# Minibinder design against an anti-sigma factor antagonist

The target was an anti-sigma factor antagonist from *Kribbella*.

Target sequence: MPTDVSGPFVCGWSAVGDCAVVRVAGRIDDVSAPTFETELHHVITTKRPTLVVDLRRVSHMDRAGIEVLRTAGELAIQHDGWLRIAGAASWLAELLSDLGERIRQYPSLADALPSYRPAPST

Starting binder sequence: SRLIELAEKLMEDVSDENFIAFFLALDADFDYALKEYGPDDEEAMEYYDRLFALFFRAHHIFEDGYDEESREEIIAVLEELIEVLEQ

Computed backbone of the complex, before any changes:
Amino acid sequence: MPTDVSGPFVCGWSAVGDCAVVRVAGRIDDVSAPTFETELHHVITTKRPTLVVDLRRVSHMDRAGIEVLRTAGELAIQHDGWLRIAGAASWLAELLSDLGERIRQYPSLADALPSYRPAPST
Amino acid sequence: SRLIELAEKLMEDVSDENFIAFFLALDADFDYALKEYGPDDEEAMEYYDRLFALFFRAHHIFEDGYDEESREEIIAVLEELIEVLEQ
Repeated sequence: MPTDVSGPFVCGWSAVGDCAVVRVAGRIDDVSAPTFETELHHVITTKRPTLVVDLRRVSHMDRAGIEVLRTAGELAIQHDGWLRIAGAASWLAELLSDLGERIRQYPSLADALPSYRPAPST
Repeated sequence: SRLIELAEKLMEDVSDENFIAFFLALDADFDYALKEYGPDDEEAMEYYDRLFALFFRAHHIFEDGYDEESREEIIAVLEELIEVLEQ
């Protein structure tokens, strides 16, 4: 819900096959972290518990943002899913290394998504 | 263009498969543009933000329940999306 936050925080989701892709842009800090958390929890609990968070356009993240990702990853697991990270720049990937091995990082959206495959036919 | 062809295909056959095909193509185009222009190019970022917003709107309508009424809404959104692509 990127409505009244000053500056460029944007957050939205879309279905891609059985997964959700959550696209995030701008700063994830004390001001925007509650909105980011609400969106992730909504997607996990009401749409799909298997999600990729696309961080290509994130310009800043502090401890509040890291905690949102950690708790969302735990929530996804509780719903028999997973949370993956895609496209984090090197500075952000290092920052997020504290999330541990349960939240895996990928260089791109395509790498993080299960292979798209049309139904077999003969 | 490739994106316009895929948008037209999606309008002709509104389906998960065609939404996914368009999304992946748009994302690849955006990834290329982000690398070429950088995240500080406000005009380029606004262009893609508008394309994704229109796509998400069409896709959310589809996910909420697909019938003849929602099909008309989806097509109207995709027509607007094509207009943006033609800019």

All structures and binding outcomes here were predicted by computation, and none was tested experimentally.

## Glu17→Phe + Leu24→Asn

Glu17→Phe + Leu24→Asn made the design far less likely to bind, by the model. Both positions, in binder helix 2, had only grazed the target, at its Tyr116 and Leu113 respectively. The variant could not be placed reliably, which such marginal contacts did not explain. The starting design remained the parent sequence.

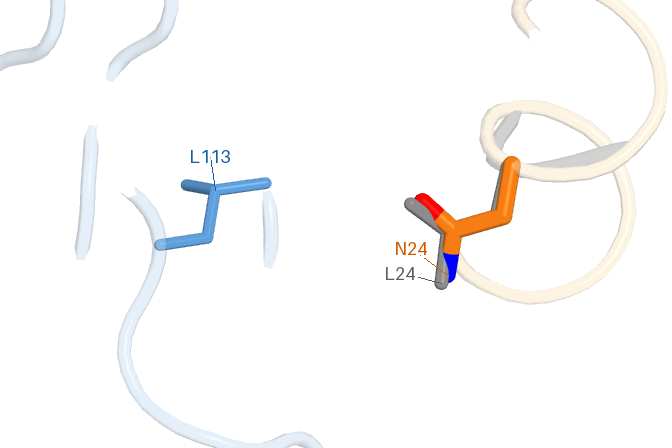
Leu24→Asn near target Leu113, overlaid on the parent pose, with the old side chain gray, the new one orange and the target blue. Throughout, dashed lines are the polar contacts of just the one model drawn; the text counts only contacts that most of the models share.

## His59→Glu + His60→Tyr

With His59→Glu + His60→Tyr in helix 3, the modelled interaction was essentially unchanged, and the pair was not kept. His59 had hydrogen-bonded to target Ser14 and the Ala15 backbone, whereas glutamate only rested against them. Tyr60 gave up histidine's contacts with target Trp13. These hydrogen bonds appeared dispensable in this background.

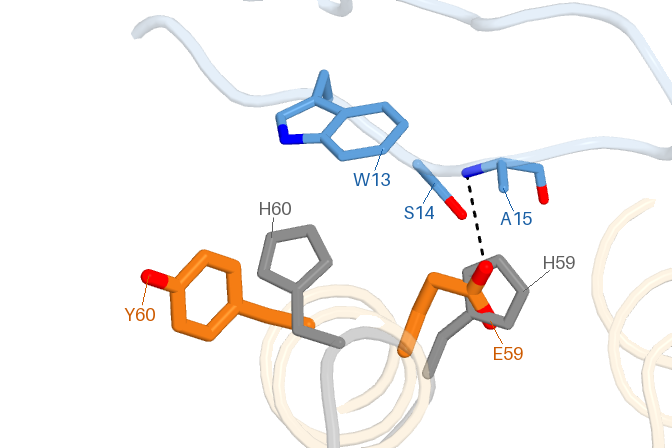
His59→Glu + His60→Tyr beside target Trp13, Ser14 and Ala15.

## Leu34→Trp + Asp49→Trp

The modelled interaction became much weaker with Leu34→Trp + Asp49→Trp. Leu34 in helix 2 had lain against target Arg56, and Asp49 in helix 3 had formed a salt bridge with target Arg57. No dependable binding arrangement emerged, possibly because of the lost charge pair, the bulk of the indole rings, or both.

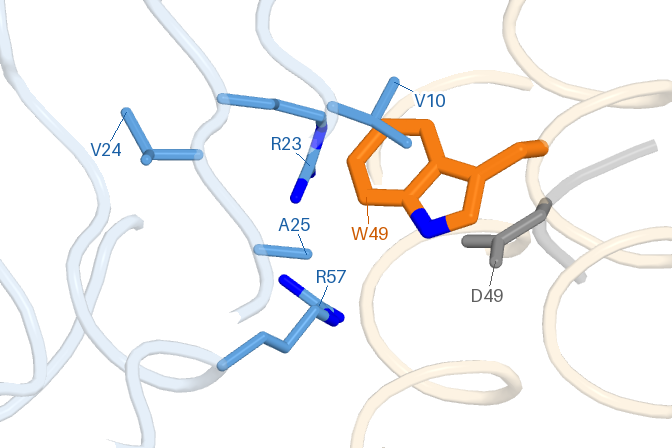
Asp49→Trp with nearby target residues, including Arg23 and Arg57.

## Phe52→Tyr + His60→Gln

Phe52→Tyr + His60→Gln, both in helix 3, gave a much stronger modelled interaction, and this variant became the parent sequence. Tyr52 lay against target Arg23 as phenylalanine had, while Gln60 did not maintain histidine's hold on target Trp13.

The binder shifted, bringing its Ile20, Phe23 and Leu24 against target Ala15, Ser14 and Val16 respectively. Some contacts were lost, including that of binder Ile20 with target Tyr116. The gain may have come from this reseating, but neither substitution could be credited alone.

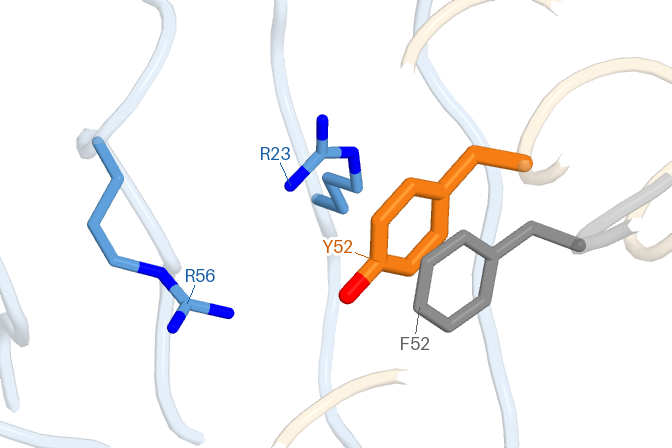
Phe52→Tyr beside target Arg23 and Arg56.

## Leu34→Ile + Phe56→Tyr

By the model, Leu34→Ile + Phe56→Tyr was far less likely to bind than the new parent sequence. Ile34 still met target Arg56, and Tyr56 in helix 3 still covered target Gly12, Trp13 and Arg23. Binder Leu24 left target Val16, but the contacts hardly explained so large a drop. The added hydroxyl may have been costly to bury, or β-branched isoleucine may have suited the helix poorly.

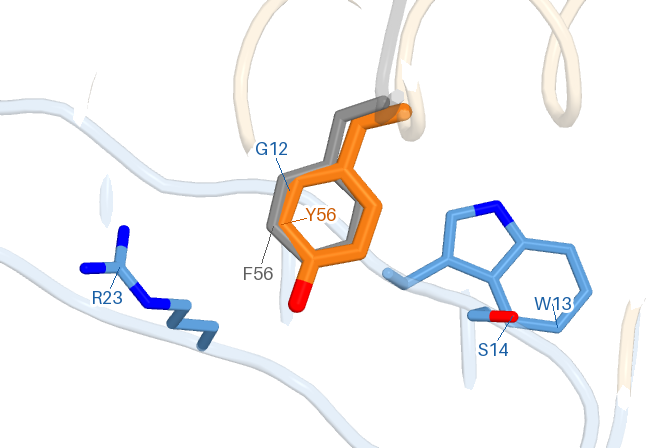
Phe56→Tyr among target Gly12, Trp13, Ser14 and Arg23.

## Leu6→Ser + Asp27→Pro

Leu6→Ser + Asp27→Pro sharply weakened the modelled interaction, leaving the binder's placement uncertain. Leu6 in helix 1 had scarcely reached the target, but Asp27 had paired with target Arg56, touched Leu109 and hydrogen-bonded to Tyr116. Proline removed that charge and, lacking a backbone NH, probably disturbed helix 2.

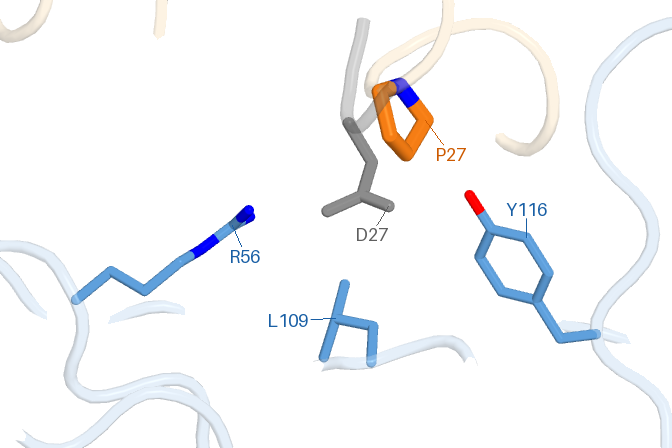
Asp27→Pro overlaid on the parent pose, with target Arg56, Leu109 and Tyr116.

## Asp31→Glu + His59→Asn

The variant carrying Asp31→Glu + His59→Asn was more likely to bind, by the model, and became the parent sequence. Glu31 in helix 2 preserved the salt bridge to target Arg56. Whereas His59 had engaged target Trp13 in the previous parent, Asn59 hydrogen-bonded to target Ser14 and the Ala15 backbone.

The binder moved again, and its Gln60 now bonded to the backbone of target Trp13. Amides both donate and accept hydrogen bonds, which may have suited this strand, although Glu31 could also have contributed.

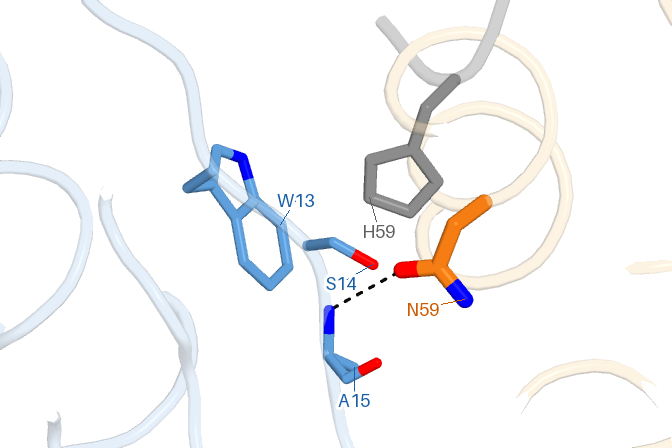
His59→Asn alongside target Trp13, Ser14 and Ala15.

## Phe23→Asp + Phe56→Asp

Predicted binding became far less likely after Phe23→Asp + Phe56→Asp. Binder Phe23 in helix 2 had nestled against target Val16, Val21 and Leu109, and binder Phe56 against target Gly12, Trp13, Ser14 and Arg23. No convincing complex was found, plausibly because small, charged side chains could not replace the rings' nonpolar surface.

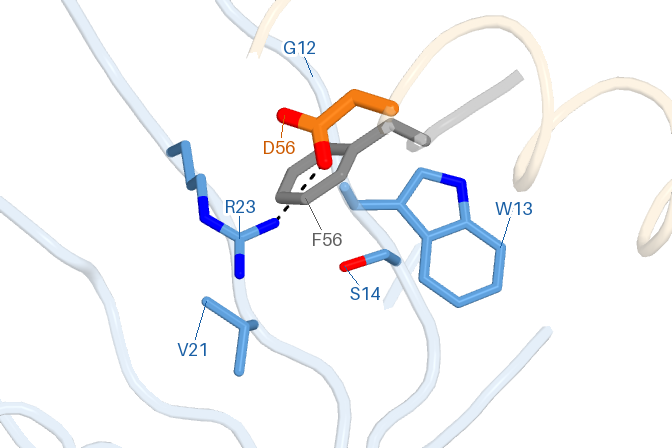
Phe56→Asp facing target Gly12, Trp13, Ser14, Val21 and Arg23.

## Leu10→Val + Gln60→His

Leu10→Val + Gln60→His weakened the modelled interaction. Position 10 in helix 1 had no lasting target contact with either side chain. His60 retained glutamine's contacts with target Trp13 and added a hydrogen bond, so the contacts did not account for the decline. Valine may instead have affected the binder's own fold.

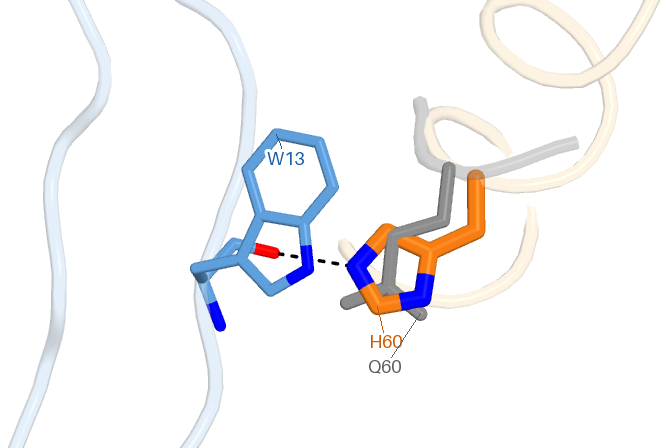
Gln60→His next to target Trp13.

## Phe56→Leu + Asn59→Met

A much weaker modelled interaction followed Phe56→Leu + Asn59→Met. Of phenylalanine's target partners, Leu56 kept only Trp13, while Met59 touched target Ala15 without asparagine's hydrogen bonds. Further along helix 3, Gln60 lost its backbone bond and Asp64 its salt bridge to target Lys47, suggesting that this whole stretch had loosened.

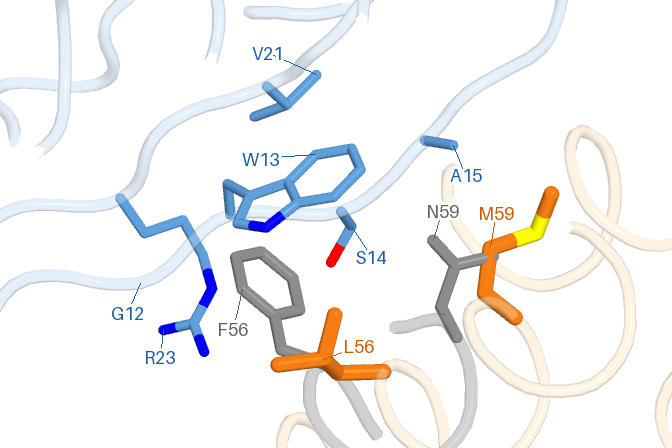
Phe56→Leu + Asn59→Met against target Gly12 through Ala15, Val21 and Arg23.

## Phe23→Leu + Asp64→Val

Phe23→Leu + Asp64→Val left the design far less likely to bind, by the model. Leu23 only brushed target Val16 and no longer reached Val21 or Leu109, while Val64 could not pair with target Lys47. Leucine was perhaps too small for the nonpolar patch, though the missing salt bridge could also have mattered.

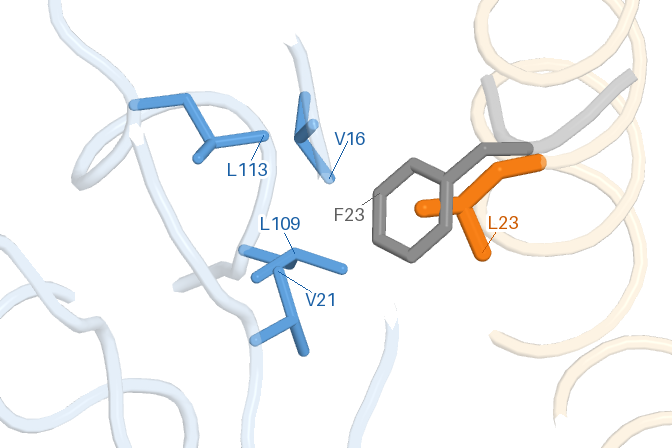
Phe23→Leu near target Val16, Val21, Leu109 and Leu113.

## Asp27→Tyr + Phe30→Ser

In helix 2, Asp27→Tyr + Phe30→Ser greatly weakened the modelled interaction. Asp27 had supplied a countercharge to target Arg56, and Phe30 had leaned on target Arg56 and Arg57. The variant had no well-defined position on the target, consistent with these arginines favoring both acidic partners and a broad surface to lie against.

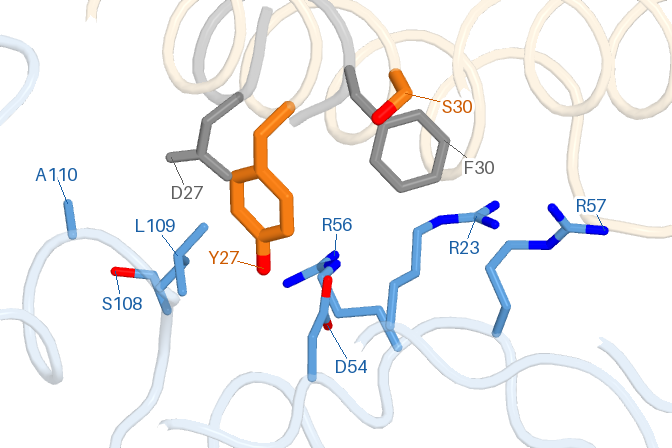
Asp27→Tyr + Phe30→Ser with target residues including Arg56, Arg57 and Leu109.

## Tyr52→Ser + Asn59→Gln

The model rated Tyr52→Ser + Asn59→Gln much less likely to bind. Ser52 hardly reached target Arg23, which also lost its salt bridge to binder Asp49. Gln59 reproduced asparagine's contacts, although neighboring Gln60 lost its backbone bond to target Trp13. Removing the ring seemed the likelier cause, but was not tested separately.

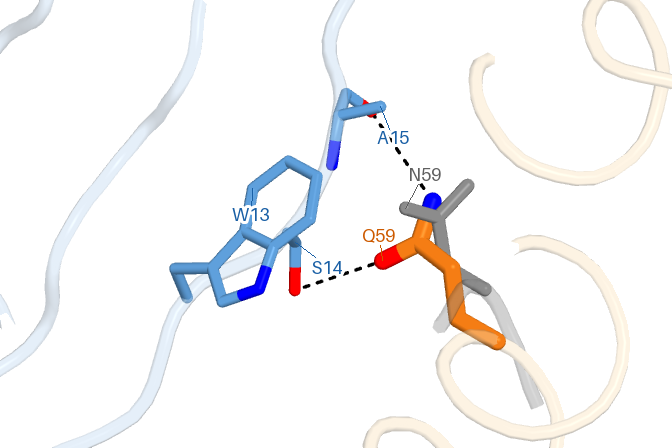
Asn59→Gln beside target Trp13, Ser14 and Ala15.

## Glu17→Asp + Phe56→Ala

With Glu17→Asp + Phe56→Ala, the modelled interaction was far weaker. Position 17 lost only a glancing contact with target Pro118. Ala56 merely skimmed target Trp13 and Ser14, and binder Asn59 lost its bond to that serine. The phenyl ring had probably both filled space and helped position its neighbors.

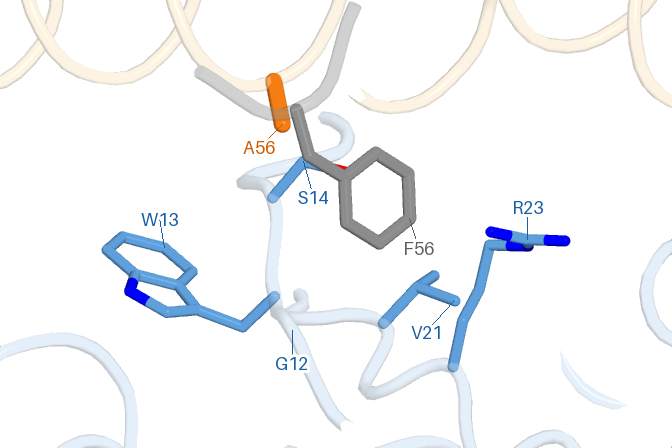
Phe56→Ala opposite target Gly12, Trp13, Ser14, Val21 and Arg23.

## Tyr52→Phe + Gln60→Asn

Tyr52→Phe + Gln60→Asn was about as likely to bind as the parent sequence, by the model, and was not adopted. Phe52 still rested on target Arg23, and Asn60 kept the backbone bond to target Trp13 without glutamine's packing. The tyrosine hydroxyl therefore appeared unnecessary here.

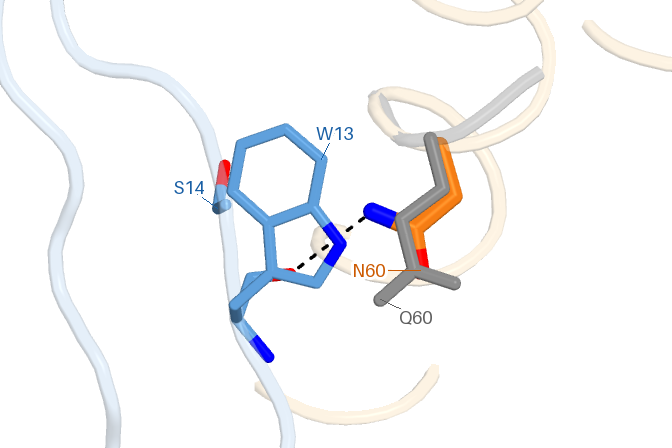
Gln60→Asn near target Trp13 and Ser14.

## Asp27→Gln + Asp49→Tyr

Asp27→Gln + Asp49→Tyr made the modelled interaction much weaker. Asp27 had formed a salt bridge with target Arg56, and Asp49 with target Arg23 and Arg57. With both acids gone, no reliable complex was predicted. Lost charge pairing was a plausible cause, as was tyrosine's bulk.

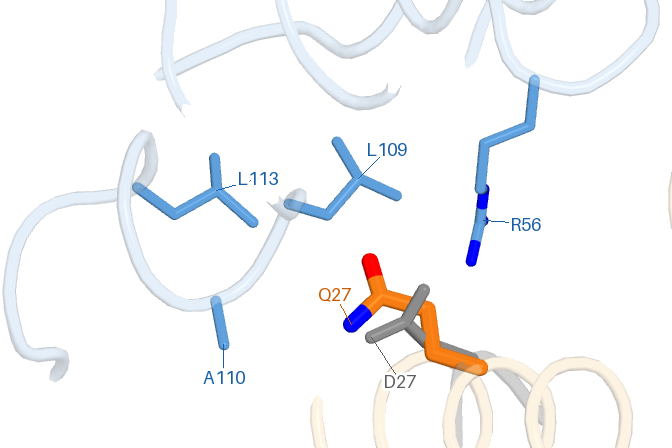
Asp27→Gln overlaid on the parent pose, with target Arg56, Leu109, Ala110 and Leu113.

## The final design and what the predictions favored

The best design carried Asp31→Glu + Phe52→Tyr + His59→Asn + His60→Gln. By the model, it was far more likely to bind than the starting design, and its interface was predicted with confidence.

Final binder sequence: SRLIELAEKLMEDVSDENFIAFFLALDADFEYALKEYGPDDEEAMEYYDRLYALFFRANQIFEDGYDEESREEIIAVLEELIEVLEQ

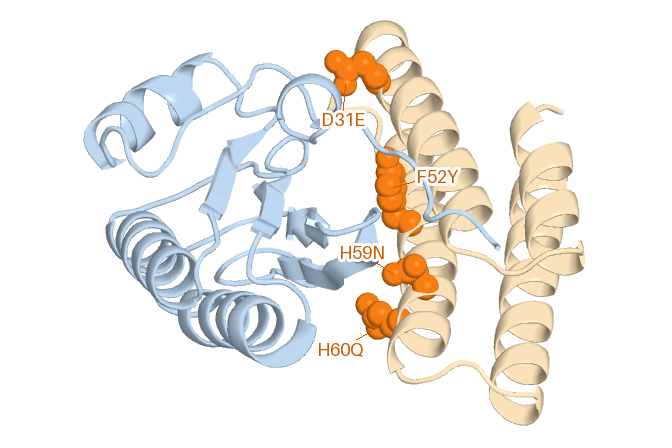
The final complex, with the target pale blue, the binder pale orange and side chains that differ from the start as orange spheres.

The predictions favored aromatic side chains at the center of an interface built from binder helices 2 and 3. Binder Phe23 covered target Val16, Val21 and Leu109, binder Phe56 lay over target Gly12 through Ser14, and either tyrosine or phenylalanine at binder position 52 met target Arg23.

Around these, the preferred design matched the target's basic residues with binder acids: Asp27 and Glu31 for target Arg56, Asp49 for target Arg23 and Arg57, Glu63 for target Arg48, and Asp64 for target Lys47. Binder Phe30, Leu34 and Met45 added nonpolar contact with the target's Arg56–Arg57 loop. Amides at binder positions 59 and 60 bonded to the target's Trp13–Ala15 strand, though these positions tolerated some variation.

The predictions argued against shrinking the binder's aromatic residues, adding a hydroxyl at position 56, removing the acids at 27, 49 or 64, and putting proline in helix 2. Because substitutions always came in pairs, each of these single-position preferences remained an inference.